The target is an amidohydrolase-related domain-containing protein from Burkholderiales. Its site combines loops, which offer nonpolar side chains and exposed backbone, with a charged helical face.

Target sequence: MTSIASAASGRDGSMDAPFSTGTHAPAFAVPEGACDCHMHLFDNASPYAGPDVLKHQDATPQDYRALQRRLGTSRNVVVQPSSYGLDNRVLVAGLKALGDSARGVAVVDLTATASQLRDLEDAGVVGVRFNLVQAGATHERMLEDVAELIRPFGWHIQIHAHAATLIGLADRLARLQVPVVIDHYARLNVSPELRPSLEDSVFRLLSTGCAWLKLSAPYIASPQSTGYEDLESFAQRLSAMYPDRLVWGTDWPHVTEGGHKPDDAVLMGLLSRWFSADEITRILVDNPRALYGFDI

Starting minibinder, 81 residues: MSKQPNLLSPRTYARLRRRARRFARLLAHPERLSDDDLDEIWEEFKPAVRLARFGDDELVAAYQRVLQRYNAIFYAREAAR

The predicted pose of the binder on its target:
């Protein structure tokens, strides 16, 4: 039951969410089952991995639920921030609080035991992340060893890397024999001189049928602050050639964006400017279901 | 938090503990290590940790501490390049 005053007031005035600018829903019809494939949780009762990591105030499952209500998403992927290194306890607690609508991406290194991997699997973890942009618990020399550990679970490896690093790793990633997920538009325009080689590496990886790309955090991949037109043709060509290989995410709570958080509804709105309704459903619903193992 | 049982023989366990201490000593003086030395340590470390994962939490933690030292050296050299 919906009254006009209640529906309008609830959508506009009560849609505030921590760590996201603005109060409006996205300017397009968000499909049922839409997934935010990249967000983080923070609990300052848990120790950070060291003094030089990126820190953030508490960003809880309850805080994130407010963003879901605003955006109209109903699924999410909790990604371990590099800030906690190998300590996945905040991630695991968050997955338990969020329930079966959430999946996890943890951080492990080559010392991970079978017991540790089983515990993560039981909590809803389906992959591991190599953040090669931040000095931390993992580096590229571990890729094949970690791939060997996780392959029996059917997990993927998610990569955040500078352009030169990704270009240099492309052949190794293609041969890992686990799915690979490339973060944040591959940081396409951070090093514009490398963009042609970087695009070639991304398209070649996606052509293997075992690689995916996250359309997330365009402010990490582009010097623009609005519109992100410098990413548009890349995103459109990827969807046209590899329609089953793109997923979307917020990167909430936007740790790198200090005291000026982006408007997640505006960022999500890029999908409606760049893609058809059918492409949006693939990116937000069908592709996440395949990659992260949601039941519907 | 599941506890890791020890599945290694006492002889293998003791050898891996000694190897972890040797790795720790080699990495304690990074100024004495060339890039080739770090590569050799890495290639010796990998098969050792492959076995150590079948040990108990104490043995695994010893190898985790070695790896943390190696990673710190690796990243410090990366930043200096």
């Amino acid at each position: 039951m919906t009254s006009i005053a209640s529906a309008a007031s609830g959508r506009d005035g009560s849609m505030d969410a921590p760590f996201s600018t603005g109060t409006h829903a996205p300017a397009f019809a968000v499909p049922e089952g839409a997934c935010d494939c990249h967000m983080h949780l923070f609990d300052n009762a848990s120790p950070y991995a060291g003094p030089d990591v990126l820190k953030h105030q508490d960003a809880t499952p309850q805080d994130y639920r407010a963003l879901q209500r605003r955006l109209g998403t109903s699924r999410n992927v909790v990604v371990q921030p590099s800030s906690y290194g190998l300590d996945n306890r905040v991630l695991v607690a968050g997955l338990k609080a969020l329930g079966d609508s959430a999946r996890g991406v943890a951080v492990v290194d080559l010392t991970a035991t079978a017991s540790q991997l089983r515990d993560l699997e039981d909590a809803g973890v389906v992959g591991v992340r190599f953040n090669l942009v931040q000095a931390g618990a993992t580096h590229e020399r571990m890729l094949e060893d970690v791939a060997e550990l996780i392959r029996p679970f059917g997990w993927h490896i998610q990569i955040h890397a500078h352009a030169a690093t990704l270009i240099g790793l492309a052949d190794r990633l293609a041969r890992l024999q686990v799915p690979v997920v490339i973060d944040h538009y591959a940081r396409l325009n951070v090093s514009p001189e490398l963009r042609p080689s970087l695009e070639d590496s991304v398209f070649r990886l996606l052509s293997t049928g075992c690689a995916w790309l996250k359309l997330s955090a365009p402010y990490i991949a582009s010097p623009q602050s609005t519109g992100y037109e410098d990413l548009e043709s890349f995103a459109q060509r990827l969807s046209a050639m590899y329609p089953d290989r793109l997923v979307w995410g917020t990167d909430w709570p936007h740790v790198t964006e200090g005291g000026h958080k982006p408007d997640d509804a505006v960022l999500m709105g890029l999908l409606s400017r760049w893609f058809s309704a059918d492409e949006i459903t693939r990116i937000l619903v069908d592709n996440p279901r395949a990659l992260y193992g949601f039941d519907i | 938090m599941s506890k890791q049982p020890n599945l290694l023989s006492p002889r293998t366990y003791a050898r891996l503990r000694r190897r972890a201490r040797r790795f720790a000593r080699l990495l304690a003086h990074p100024e004495r290590l060339s890039d080739d030395d770090l590569d050799e340590i890495w290639e010796e470390f990998k098969p050792a940790v492959r076995l150590a994962r079948f040990g108990d939490d104490e043995l695994v933690a010893a190898y985790q501490r070695v790896l943390q030292r190696y990673n710190a050296i690796f990243y410090a050299r990366e930043a200096a390049r």

All structures and binding changes described here are computed predictions, not experimental observations.

In the starting design, binder helix 2 lies against target L110 and the charged residues R141, D145 and E148. Helix 3 spans the target loops from D109 to T113 and from A135 to H139. Each candidate is made from, and compared with, the reference, meaning the best design so far.

The first candidate changes F to L at position 23, and predicted affinity is essentially unchanged. Neither side chain at this helix 1 position keeps a contact with the target, and the starting design remains the reference.

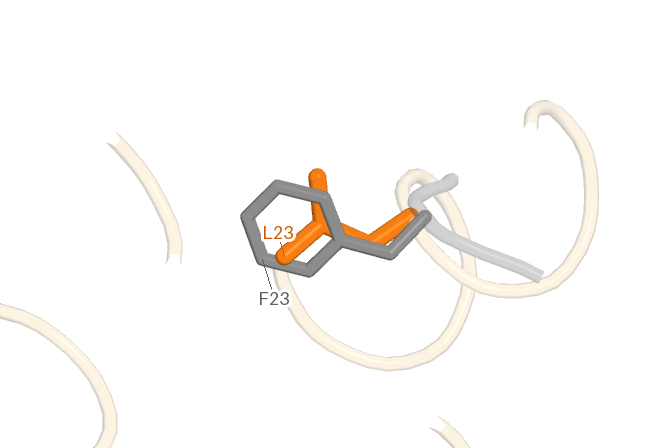
F to L at position 23, with the old side chain gray and the new one orange; target residues, otherwise blue, are too distant to appear. These views use one predicted model apiece and draw its polar contacts as dashes; a bond that most other predictions lack is treated as absent in the text.

Combining K to R at position 46, Q to R at position 64 and Y to Q at position 75 gives a predicted loss. Binder R46 preserves the salt bridge to target D145, while R64 gives up a hydrogen bond to target T111 and reaches L86. Binder Q75 bonds to the target's G136 backbone but loses the tyrosine's packing and its bond to the T138 backbone. Removing the ring is a plausible cost, though this candidate cannot separate the edits. None is kept.

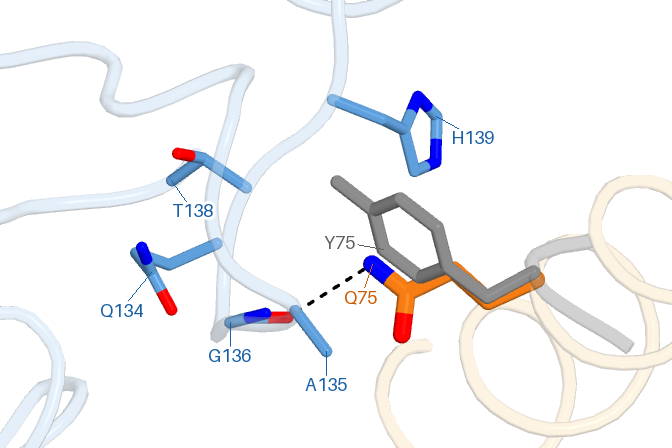
Y to Q at position 75, beside target A135, G136, T138 and H139.

The next candidate carries D to E at position 36, K to R at position 46, Q to R at position 64 and L to Q at position 67, and is predicted to bind more tightly. Binder position 36 stays off the interface, R46 pairs with target D145, and R64 rests against target L86 and T111. Binder Q67 keeps target D109 but loses L110 and M142, while the unedited Y75 adds packing against target T138. No single edit can take the credit, and all four enter the new reference.

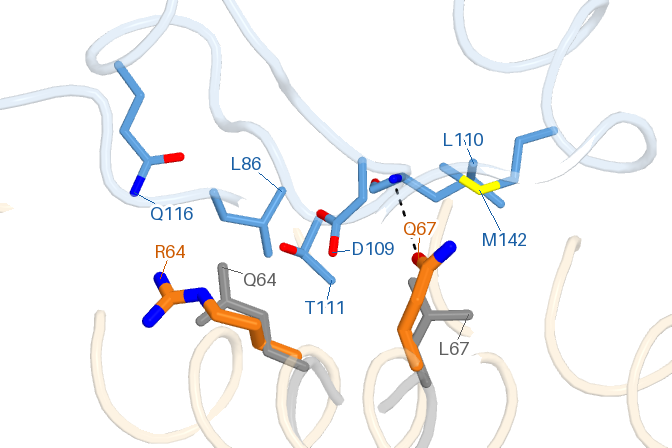
L to Q at position 67 and Q to R at position 64, with target L86, D109, L110, T111 and M142.

Changing R to E at position 46, V to I at position 49 and Y to E at position 63 is expected to reduce affinity sharply. The binder cannot be placed reliably, so its new contacts are unknown. Binder E46 could repel target D145, and isoleucine could crowd the spot where V49 meets target L110 and T111. Binder Y63 only grazes T111 in the reference, which stands.

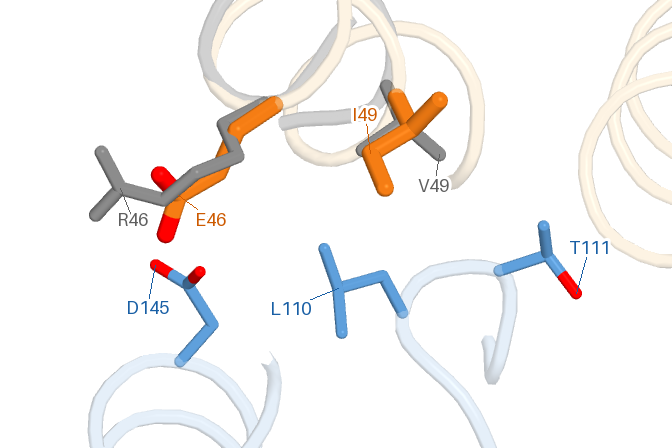
R to E at position 46 and V to I at position 49, overlaid on the reference pose near target L110, T111 and D145.

With Y to Q at position 75 as the only edit, predicted affinity is lower. The helix 3 tyrosine lies across target A135, G136, T138 and H139. Glutamine hydrogen bonds to the G136 and T138 backbone but loses that packing, which suggests that polar contacts cannot replace a broad ring on this loop. Y75 stays.

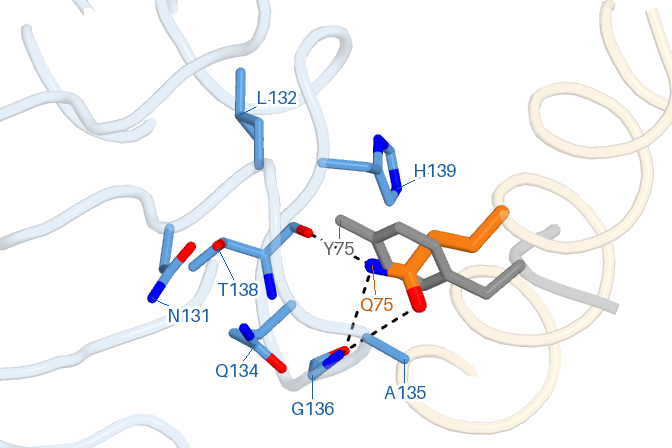
Y to Q at position 75, among target residues including A135, G136, T138 and H139.

Together, F to D at position 45, R to A at position 46, Q to R at position 67 and Q to K at position 68 bring a large predicted loss, with no dependable bound arrangement. Alanine cannot form the salt bridge to target D145, and binder D45 would put a charge near the target's nonpolar L110. The helix 3 edits would add positive charges near target D109 and L86. The cause is unresolved, and the set is dropped.

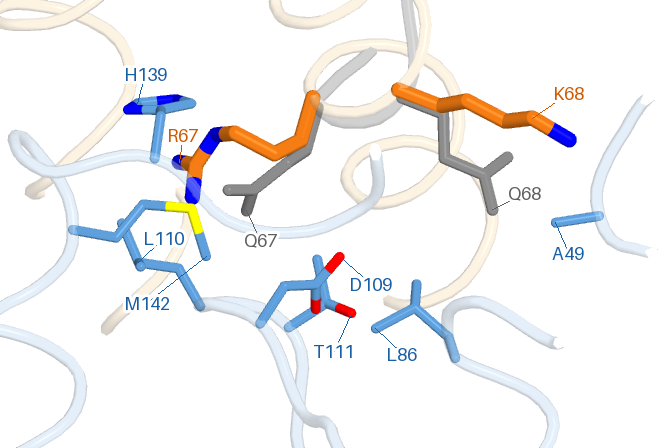
Q to R at position 67 and Q to K at position 68, overlaid on the reference pose near target L86, D109, L110 and M142.

A candidate with M to K at position 1, Q to H at position 67 and N to H at position 71 is predicted to bind far more weakly. Binder position 1 only brushes target D119 either way. Binder H67 adds packing against target L110 and M142 and a bond to the L110 backbone. Binder H71 lies against target H139 and M142 but loses the asparagine's hydrogen bonds to H139 and the A137 backbone. Those bonds may outweigh the added contacts, although position 71 is not tested alone. The reference holds.

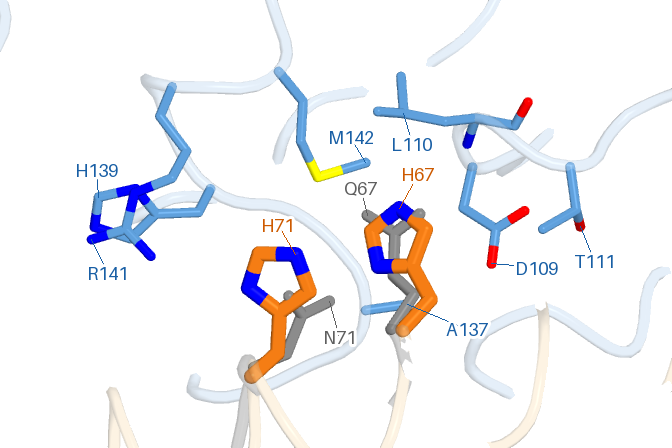
N to H at position 71 and Q to H at position 67, with target D109, L110, A137, H139 and M142.

Editing R to D at position 21 leaves predicted affinity about the same. This helix 1 position has no lasting target contact with either charge, which probably explains the tolerance. The edit is not retained.

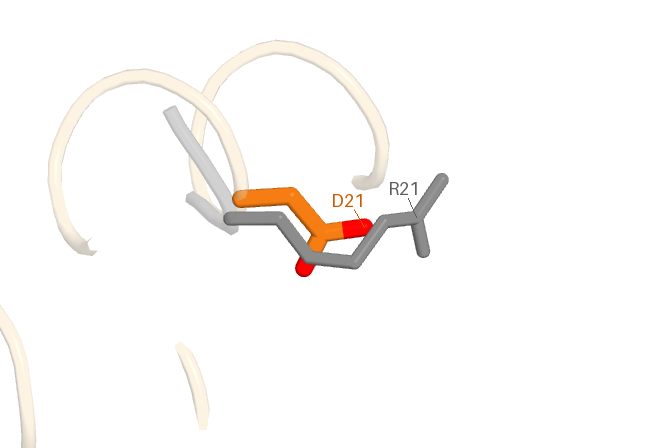
R to D at position 21, with no target residue near enough to draw.

For K to S at position 3, no appreciable change in binding is predicted. Neither residue in the binder's N-terminal loop engages the target steadily, and K3 remains.

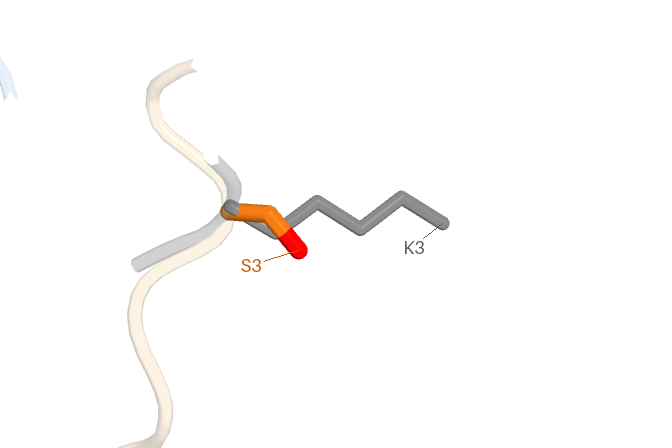
K to S at position 3, with no target residue within drawing range.

Next come R to K at position 50, R to Y at position 53 and R to E at position 64, and predicted affinity is much lower. In the reference, binder R50 pairs with target D145 and E148, R53 meets target L149, and R64 meets target L86 and T111. The candidate has no trustworthy placement. Losing positive charge near an acidic surface may contribute, as may a rigid ring at position 53. The edits are discarded.

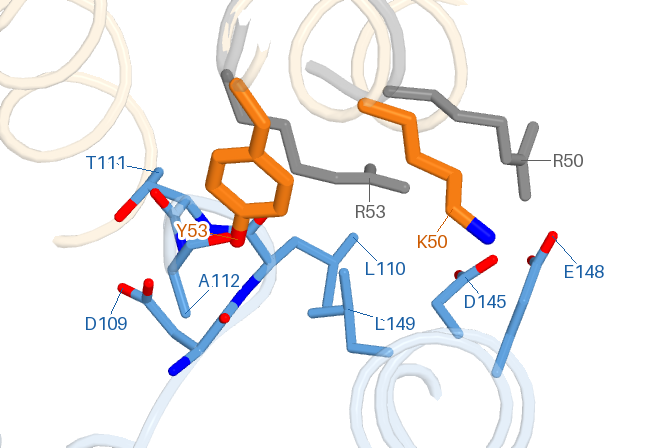
R to Y at position 53 and R to K at position 50, overlaid on the reference pose near target T111, D145, E148 and L149.

The combination of D to S at position 39, Y to L at position 63 and Q to L at position 68 is expected to reduce affinity greatly, and its bound geometry is uncertain. Binder Y63 and Q68 only skim the target, whereas D39 forms a salt bridge with target R141. Losing that charge is the likeliest explanation, though it is not isolated here. Nothing carries forward.

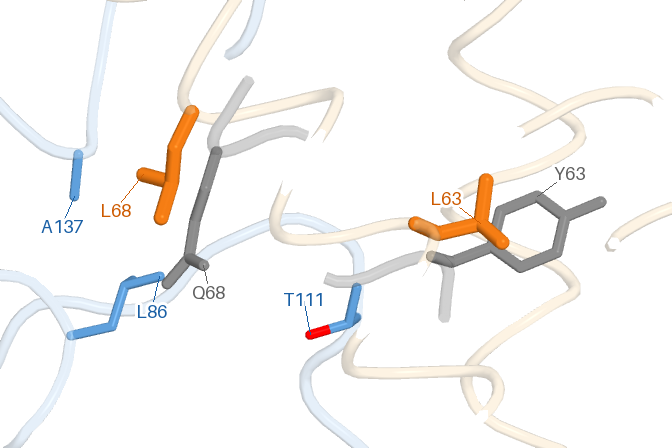
Q to L at position 68 and Y to L at position 63, with target L86, T111 and A137.

Changing Y to F at position 75 produces a predicted loss. Phenylalanine covers the same target loop residues but lacks the hydroxyl that bonds to the T138 backbone. A new hydrogen bond from binder R64 to target Q116 apparently does not compensate. Taken with the glutamine result, this suggests that both ring and hydroxyl matter, and Y75 is retained.

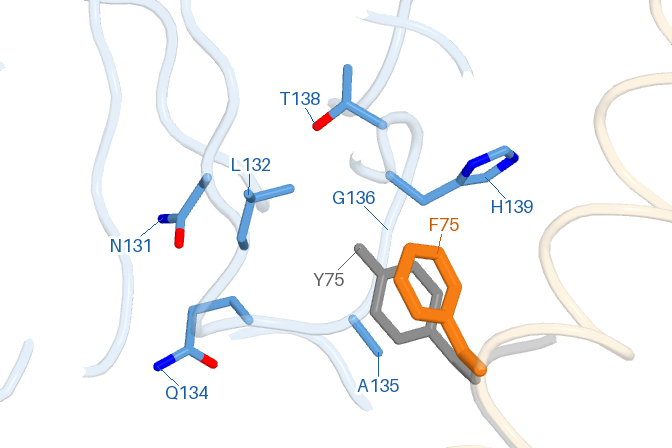
Y to F at position 75, beside target A135, G136, T138 and H139.

With D to Q at position 39 alone, the candidate is predicted to bind far more weakly. It settles into no convincing pose. Neutral glutamine cannot reproduce the aspartate's salt bridge to target R141, so this charge pair appears to anchor helix 2, in keeping with the serine-containing candidate. D39 stays.

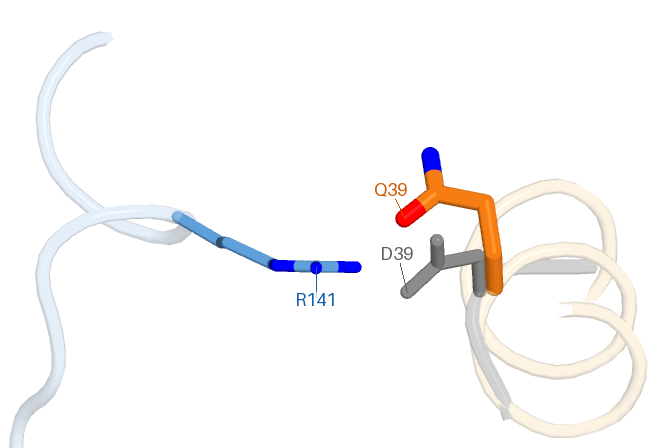
D to Q at position 39, overlaid on the reference pose beside target R141.

Editing R to F at position 46, V to L at position 49 and R to Y at position 64 lowers predicted affinity steeply, and the new contacts cannot be assigned. The set removes two positive charges and puts bulky groups where the reference meets target D145, L110, T111 and L86. Either crowding or charge could be responsible. The reference is unchanged.

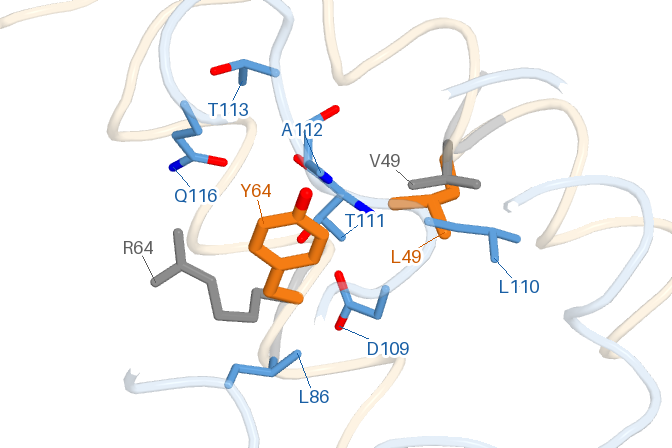
R to Y at position 64 and V to L at position 49, overlaid on the reference pose near target L86, L110 and T111.

Together, R to I at position 46, R to K at position 50 and Y to F at position 70 give a predicted gain. Binder I46 rests against target D145 without a salt bridge, while K50 maintains the bridges to D145 and E148. Binder F70, W42 and N71 lose contact with target H139, which now hydrogen bonds to binder E78. These shifts do not clearly explain the gain, but they suggest that position 46 needs no positive charge in this setting. This candidate becomes the reference.

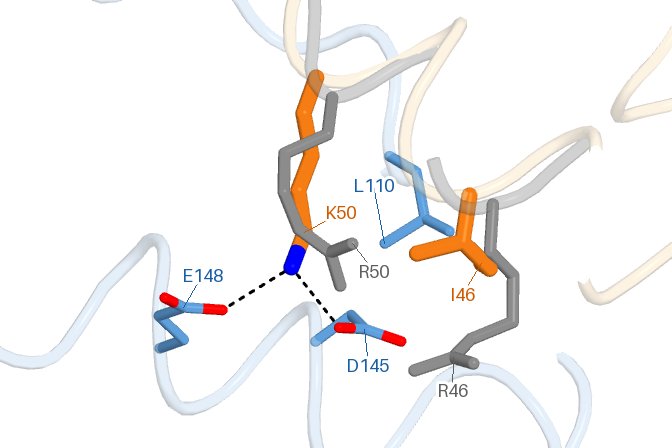
R to K at position 50 and R to I at position 46, with target L110, D145 and E148.

Changing F to E at position 54 is expected to enhance affinity. Neither residue at this helix 2 position holds a steady contact with the target, so the contacts do not account for the result. The edit is kept.

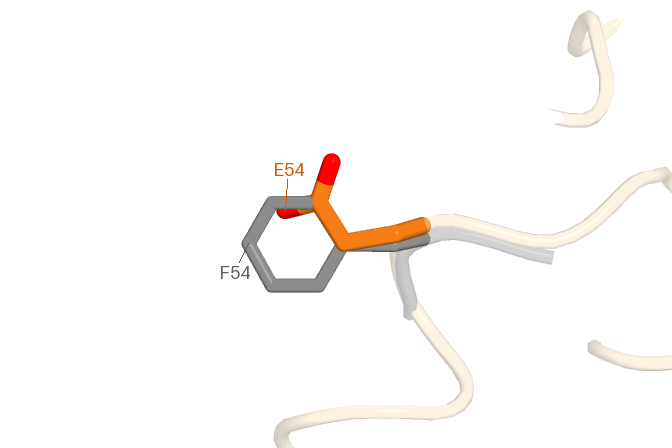
F to E at position 54, with no target residue close enough to show.

That candidate is the best design overall, with a confidently modelled interface, and is predicted to bind far more tightly than the start. Its new residues are E36, I46, K50, E54, R64, Q67 and F70.

Final sequence: MSKQPNLLSPRTYARLRRRARRFARLLAHPERLSDEDLDEIWEEFIPAVKLAREGDDELVAAYRRVQQRFNAIFYAREAAR

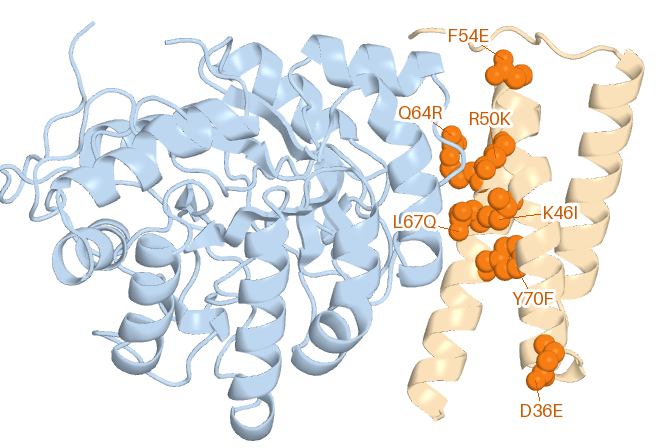
The whole final complex, with the target pale blue, the binder pale orange and side chains that differ from the start as orange spheres.

On binder helix 2, the predictions favor complementary charges: aspartate at position 39 facing target R141, and a positive side chain at position 50 facing target D145 and E148. Binder W42 and V49 supply nonpolar packing around target L110, while R53 and R64 flank target T111, although none of these is tested alone. On helix 3, the predictions favor side chains that bond to the target's loop backbone: tyrosine at position 75 for T138 and, less certainly, asparagine at position 71 for A137.

The clearest things to avoid are neutralizing binder D39 and removing the ring or hydroxyl of Y75. Combined edits also caution against acidic residues at binder positions 45, 46, 63 and 64, and larger side chains at position 49. Position 46 accepts isoleucine in the combination tried, and the predictions prefer glutamate to phenylalanine at position 54 even without a direct contact.